Binding a mycobacterial ribosomal-protein-serine acetyltransferase

A helix face rich in alanine gives a binder little to grip: its side chains are short and cannot form hydrogen bonds. The site on ribosomal-protein-serine acetyltransferase from Mycobacterium posed this problem, with glutamates and arginines around its rim. All structures and binding outcomes described here were computed, not measured.

Target sequence: MARFPSEYLEGARLLLRPPVLDDAEALFDGIAHDPEVTRYLLWTPHPDVAETRRVITEHFNVGDDERTWLLVPRGGGDVVGLISCRSRLRHSVEIGYCLGRRWWNRGFMSEALAMLLAELAADPGVYRVWATCHVDNARSARLLQRAGFELEGRLRRHSVHPTIGPEPQDSLLYATILR

Starting minibinder, 69 residues: GEIKVALTPDYPYLAYKNEETNTTTVIYIYKYKVDGGIYIALVVLTVDNDGNEDDDDIKLFIVKIADDN

Predicted starting complex, target first:
């Protein structure tokens, strides 16, 4: 049984749905190849759409402990971003997300995060939701703060961000406690 | 303001636009049972329609509404 069984989340302005191969061009063009989007992420900008197709088939929603949704505006239009969660421990859920630059400052990630938090809060086994973000990623830190996450610490030399370079970078650890 | 209600088995929400402040409030509502209690999780999202993302707000409330006898 999948740890995160809801494949679709319906919101006021967004549908969150599984990625499919037909999404590869929009995901590549708007998000995955853009180094401004990937700057603070843990993977390299995709060099071509074939890499995006490979990620859709081989990485998203492959295991039972992970769920990735694409953000799709209601009323049509391109995929604007993605949000994911993973749980290595039943009670504790890590989240990650990114939004294409064209759709920044429109509240899309605020809504996607609200939708995901509502889903996680309804699972009585989930006590904790957490994320890390690069210490210089002020946009992500502000989003987490607006969503009620509290800073728990600075993780020194925590992760490598290929768009920045090969040296491990510091991350901020944010968490919200549901129960 | 405009109130929009979308009720699905798993993901009902209420939406309200405040034209004086140019914001939209969305309330996501989930009902669930655990340990003999019936609960609602409410996530209240406020979005600044002028695109000032730093003015967006997300609040979470978990409320027990009944015993599940």
């Amino acid at each position: 049984m999948a740890r995160f069984p809801s494949e679709y989340l319906e919101g006021a302005r967004l549908l969150l749905r599984p990625p499919v191969l037909d999404d590869a061009e929009a995901l590549f063009d708007g998000i995955a190849h853009d180094p401004e989007v990937t700057r603070y992420l843990l993977w390299t900008p995709h060099p071509d759409v074939a890499e995006t197709r490979r990620v859709i088939t081989e990485h998203f929603n492959v295991g039972d402990d992970e769920r990735t949704w694409l953000l799709v505006p209601r009323g049509g239009g391109d995929v604007v971003g993605l949000i994911s969660c993973r749980s290595r421990l039943r009670h504790s859920v890590e989240i990650g997300y990114c939004l294409g630059r064209r759709w920044w400052n429109r509240g899309f990630m605020s809504e996607a995060l609200a939708m995901l938090l509502a889903e996680l809060a309804a699972d009585p086994g989930v006590y904790r939701v957490w994320a890390t973000c690069h210490v210089d990623n002020a946009r992500s830190a502000r989003l987490l703060q607006r969503a009620g996450f509290e800073l728990e610490g600075r993780l020194r030399r925590h992760s490598v961000h290929p768009t920045i370079g090969p040296e491990p970078q510091d991350s901020l650890l944010y968490a919200t406690i549901l129960r | 303001g405009e109130i929009k209600v979308a009720l699905t088995p798993d993901y009902p929400y209420l939406a309200y636009k405040n034209e004086e402040t140019n914001t939209t409030t969305v309330i996501y509502i989930y009902k669930y049972k655990v340990d003999g209690g019936i609960y609602i999780a409410l996530v209240v999202l406020t979005v600044d329609n002028d695109g000032n993302e730093d003015d967006d707000d997300i609040k979470l409330f978990i409320v027990k509404i009944a015993d599940d006898n």

The binder laid its strands across the target helix bearing A114, A118, A121 and A122, while an acidic binder loop met target R139, R142 and R146. Each step was compared with the working design, the best variant up to that point. Mutations always refer to the binder.

The first step, Y11->R, replaced a loop tyrosine that grazed target E10. It was predicted to be binding-neutral and was not kept. The arginine formed a hydrogen bond to target S6 and a salt bridge with target E119, which may only have repaid the cost of shedding water.

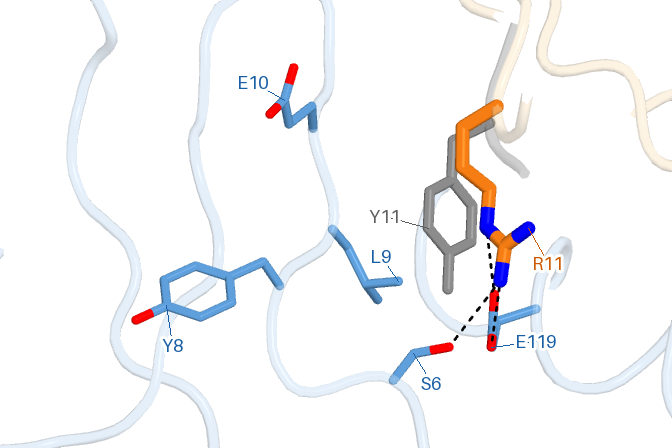
Y11->R with target S6, Y8, L9, E10 and E119, showing the old side chain in gray, the new in orange and target residues in blue. Each close-up shows one of several predicted models, with close polar atoms joined by dashes; some don't hold up in repeat predictions, and the text doesn't count them.

G51->V changed a loop glycine at the edge of target N105. The variant was predicted to bind more weakly than the working design and was dropped. It could not be placed reliably on the target, so no contacts explain the loss; perhaps the loop needed glycine's backbone freedom.

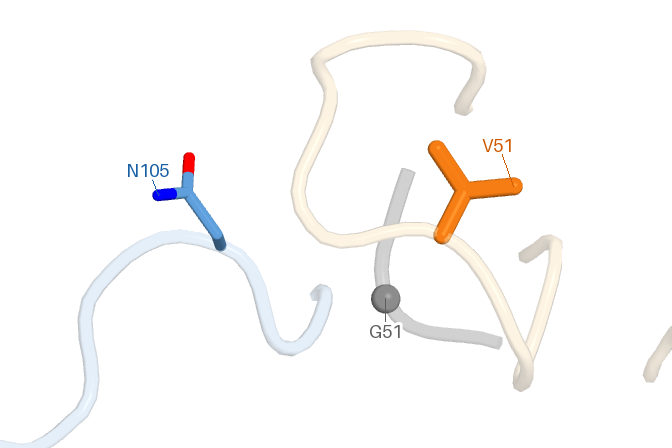
G51->V with target N105.

Y32->F removed the hydroxyl from a third-strand tyrosine that lay against target A122 and P124 and hydrogen-bonded to target R179. It appeared beneficial to predicted binding and was kept. Phenylalanine retained both packing partners without the hydrogen bond, suggesting that the nonpolar ring was the useful part.

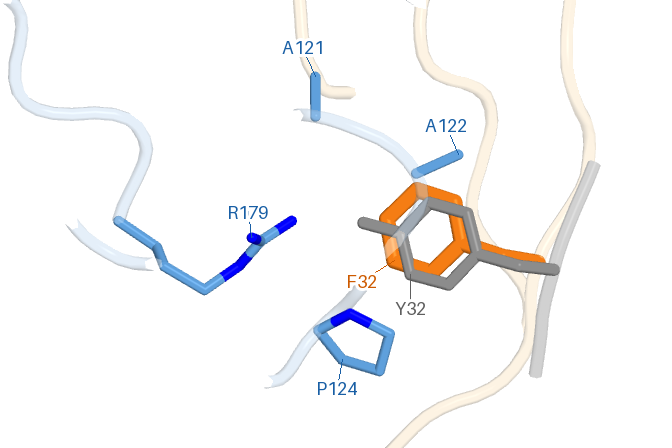
Y32->F with target A121, A122, P124 and R179.

V47->Y enlarged a fourth-strand residue that scarcely reached target R13, R106 and G107. Computed binding came out stronger than for the working design, and the mutation was carried forward. The ring rested against target R13, probably spanning a gap that valine could not, and binder V43 gained contact with target L117.

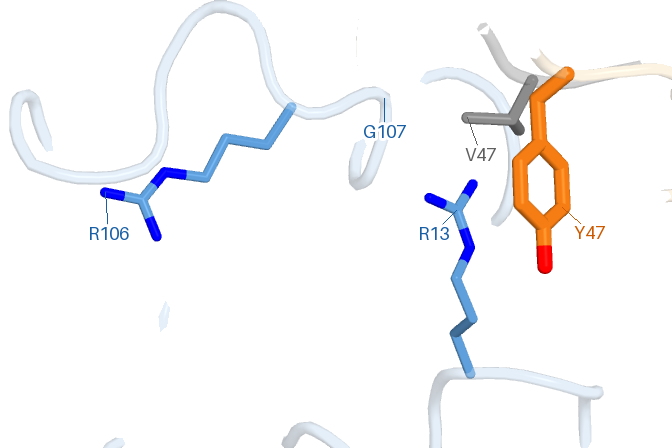
V47->Y with target R13, R106 and G107.

Y30->R replaced a third-strand tyrosine that covered target A118, E119 and A122 and hydrogen-bonded to the glutamate. It was a predicted gain for binding and was adopted. Arginine still touched both alanines and formed a salt bridge with target E119. Its hydrocarbon stem and charged tip seemed to suit this boundary between nonpolar and acidic surface.

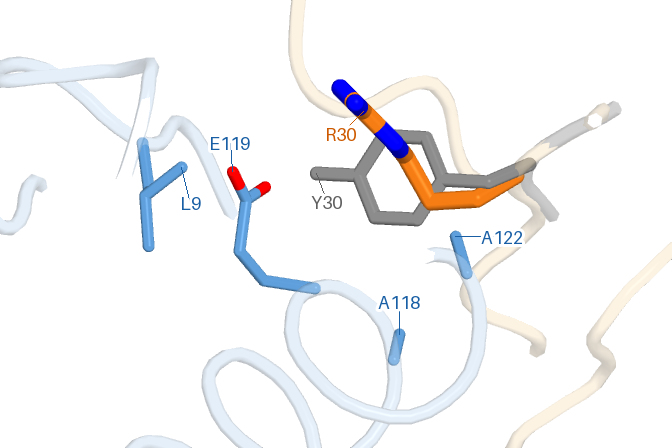
Y30->R with target A118, E119 and A122.

Y11->R/V34->H changed the loop tyrosine, by then lying against target L9, and a third-strand valine touching target P124. The variant was predicted to bind more tightly than the working design, and both mutations stayed. Arginine paired with target E119 and histidine kept the proline contact, while binder D54 lost its salt bridge to target R146. Y11->R alone had been neutral, but in an earlier background, so neither mutation could claim the credit.

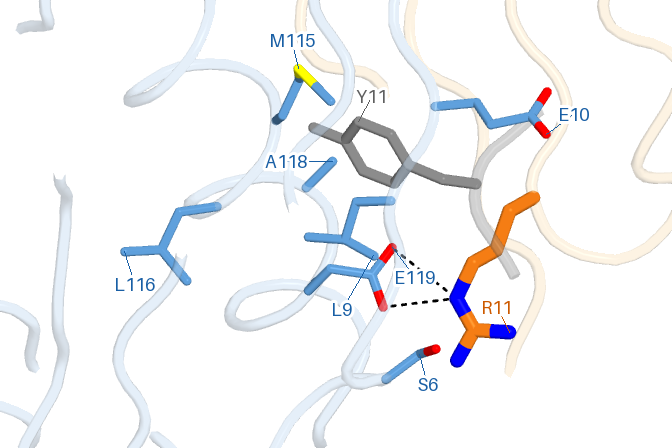
Y11->R with target residues including S6, L9, E10 and E119.

D57->T removed a fifth-strand charge that only brushed target R146. It appeared inconsequential for modelled binding and was set aside. Threonine made equally little contact, suggesting a position peripheral to the interface.

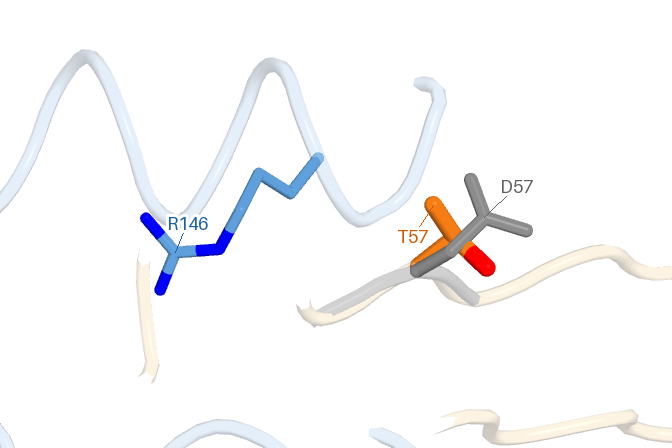
D57->T with target R146.

Y28->E replaced a third-strand tyrosine that sat against target G11, E111, A114 and M115, with hydrogen bonds to target E111 and the backbone of target A12. Predicted binding came out far weaker than for the working design, so tyrosine stayed. Glutamate lost those contacts and touched only target A118. It probably stripped cover from a nonpolar patch while putting a negative charge near target E111.

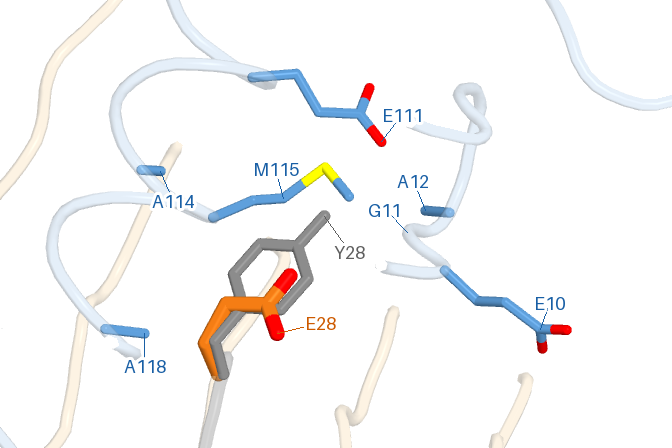
Y28->E with target G11, A12, E111, A114, M115 and A118.

H34->D put an acid in place of the histidine resting on target P124. It was computed to be binding-neutral, and histidine remained. Aspartate touched the same proline, as valine once had, so this contact seemed undemanding about chemistry.

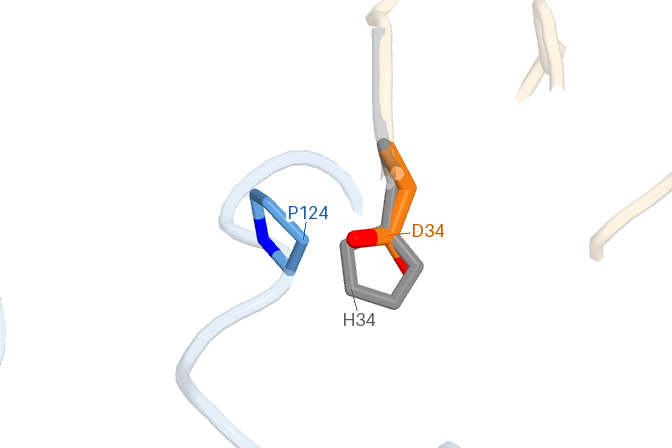
H34->D with target P124.

L7->G removed a loop side chain that had no consistent contact with the target. The variant was predicted to bind more tightly and became the working design. Glycine merely skimmed target E10, and binder I62 lost contact with target A121 and L178. These contacts do not explain the gain, though the loop may have settled differently.

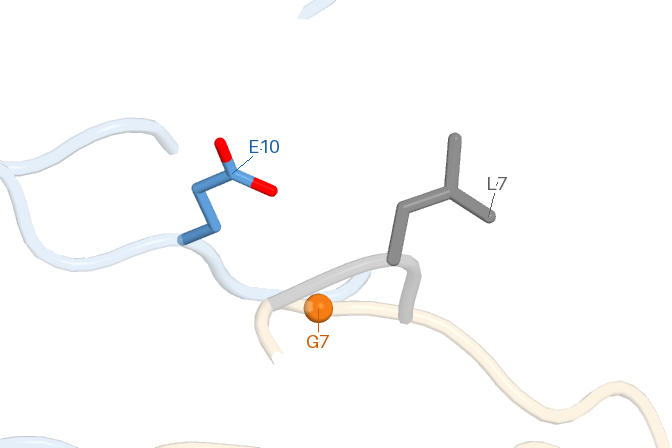
L7->G with target E10, the old binder overlaid on the new pose.

F32->W enlarged the ring lying on target A122 and P124. It appeared to make little difference to predicted binding and was not retained. Tryptophan also reached target A121, and binder I62 regained its contacts, but binder A41 and V43 lost theirs with target A121 and L117, respectively. The extra bulk may simply have redistributed the packing.

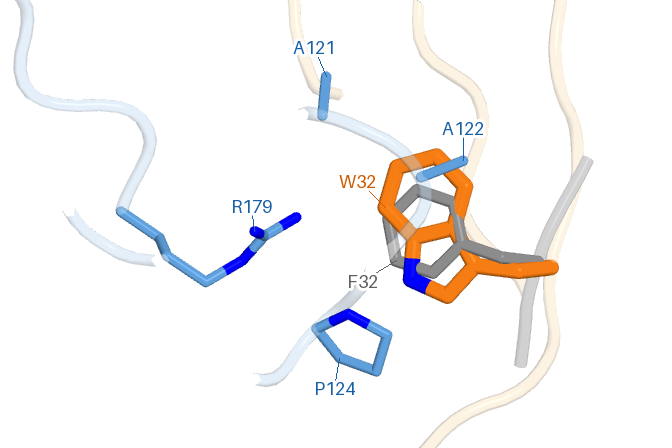
F32->W with target A121, A122, P124 and R179.

E53->D shortened a loop glutamate that touched target N105, formed a salt bridge with target R139 and made hydrogen bonds with target G107 and R146. Computed binding came out about equal to that of the working design, which kept glutamate. Aspartate lost both arginines but held target G107 and added a backbone hydrogen bond with target N105, plausibly an even trade.

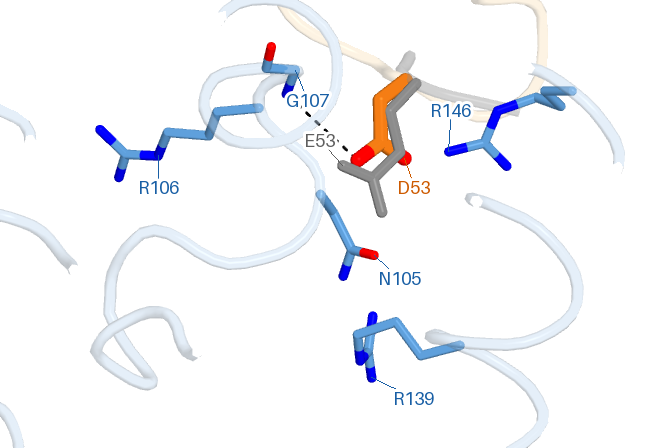
E53->D with target N105, G107, R139 and R146.

F32->I/I62->Q changed the ring on target A122 and P124, along with a fifth-strand isoleucine in glancing contact with target A121, L178 and R179. The pair was a predicted loss for binding and was discarded. The new isoleucine touched target A121, A122 and P124, and glutamine hydrogen-bonded to the backbone of target L178, while binder A41 lost target A121. Losing the flat ring, adding a polar group, or both could have been responsible.

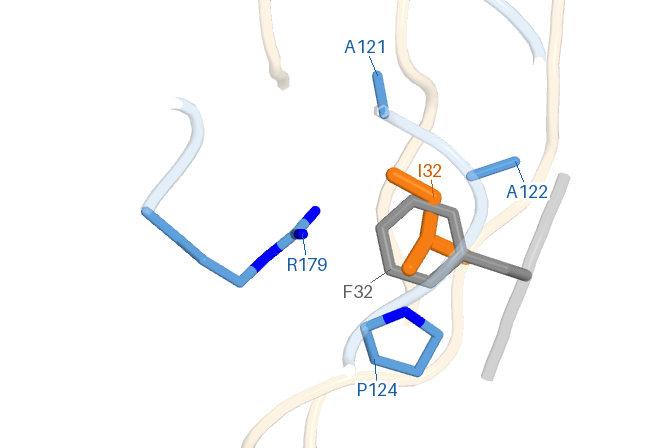
F32->I with target A121, A122, P124 and R179.

Y28->R put a positive charge in place of the tyrosine covering target G11, A114 and M115 and hydrogen-bonding to target A12 and E111. The variant was predicted to bind more weakly than the working design and was dropped. Arginine formed a salt bridge with target E111 and touched target M115 and A118, but binder Y13 and V26 lost contacts with the target loop spanning E10 to A12. Even a complementary charge seemed a poor substitute for nonpolar cover.

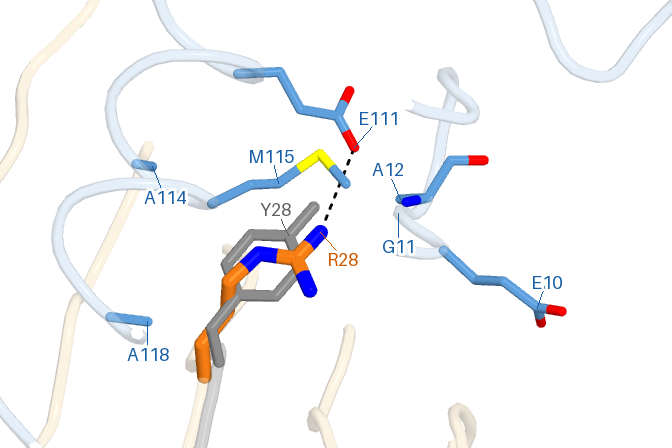
Y28->R with target G11, A12, E111, A114, M115 and A118.

Y28->L exchanged the same tyrosine, bridging the target's loop and helix, for a smaller aliphatic residue. It appeared inconsequential for predicted binding, and tyrosine stayed. Leucine lay on target A114, M115 and A118 without either hydrogen bond. Set beside the two charged variants, this suggested that hydrophobic bulk mattered more here than the hydroxyl, although new contacts from binder L60 and I62 may have compensated.

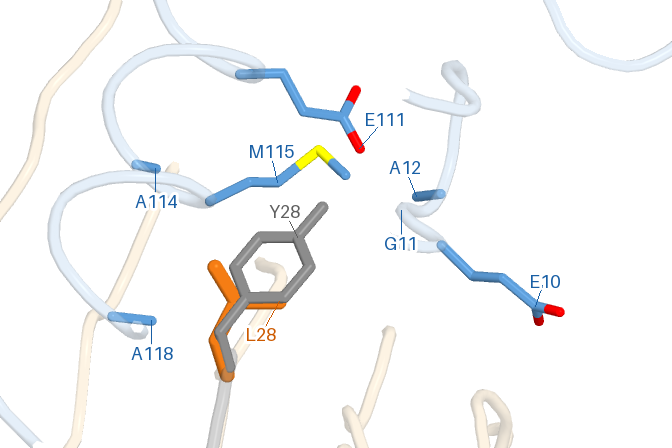
Y28->L with target G11, A12, E111, A114, M115 and A118.

V26->M lengthened a third-strand residue resting on target A12. Modelled binding came out weaker than for the working design, so valine remained. Methionine kept that contact and also reached target E111. A flexible chain beside a charge may have offered too little to offset losing valine, which favors strands.

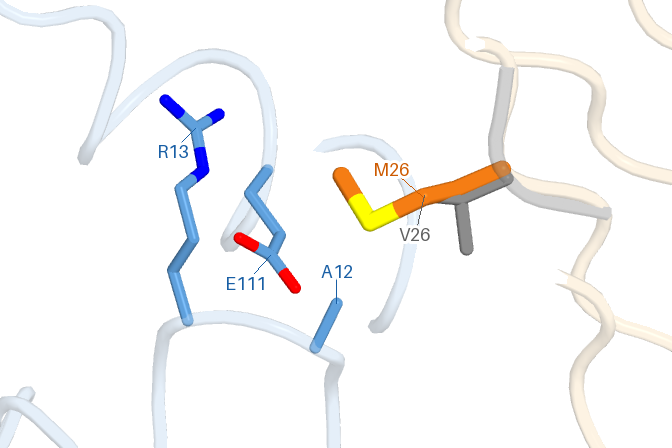
V26->M with target A12, R13 and E111.

The best design of the series carried L7->G/Y11->R/Y30->R/Y32->F/V34->H/V47->Y. It ranked far above the start in predicted binding, and its interface was modelled with confidence.

Final sequence: GEIKVAGTPDRPYLAYKNEETNTTTVIYIRKFKHDGGIYIALVVLTYDNDGNEDDDDIKLFIVKIADDN

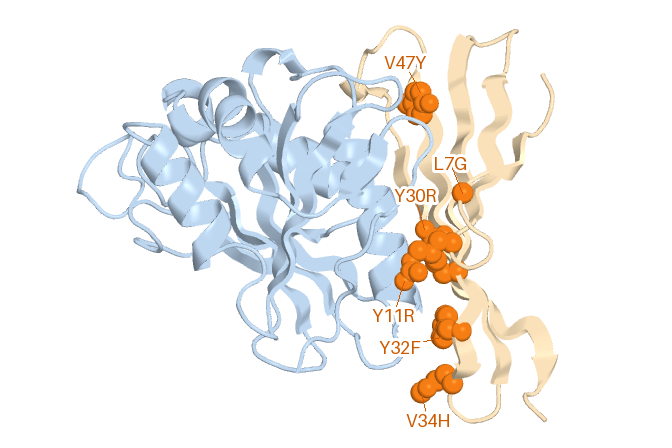
The final complex, with the target in pale blue, the binder in pale orange and side chains that differ from the start as orange spheres.

Overall, the predictions favored nonpolar cover over the target's alanine-rich helix, with matching charges at its rim. Binder position 28 needed a sizeable uncharged side chain, tyrosine or leucine. Position 32 did best with phenylalanine or tryptophan over target A122 and P124, position 30 with arginine beside target E119, and position 47 with tyrosine against target R13. Binder Y13, V43, L45 and I58 supplied further packing, and binder D54 and D56 polar contacts, though none was varied.

The predictions also favored glycine at binder loop positions 7 and 51, and tolerated aspartate at 34 or 53 and threonine at 57. They argued against methionine at 26, the F32->I/I62->Q pair, and charge at 28, above all a negative one.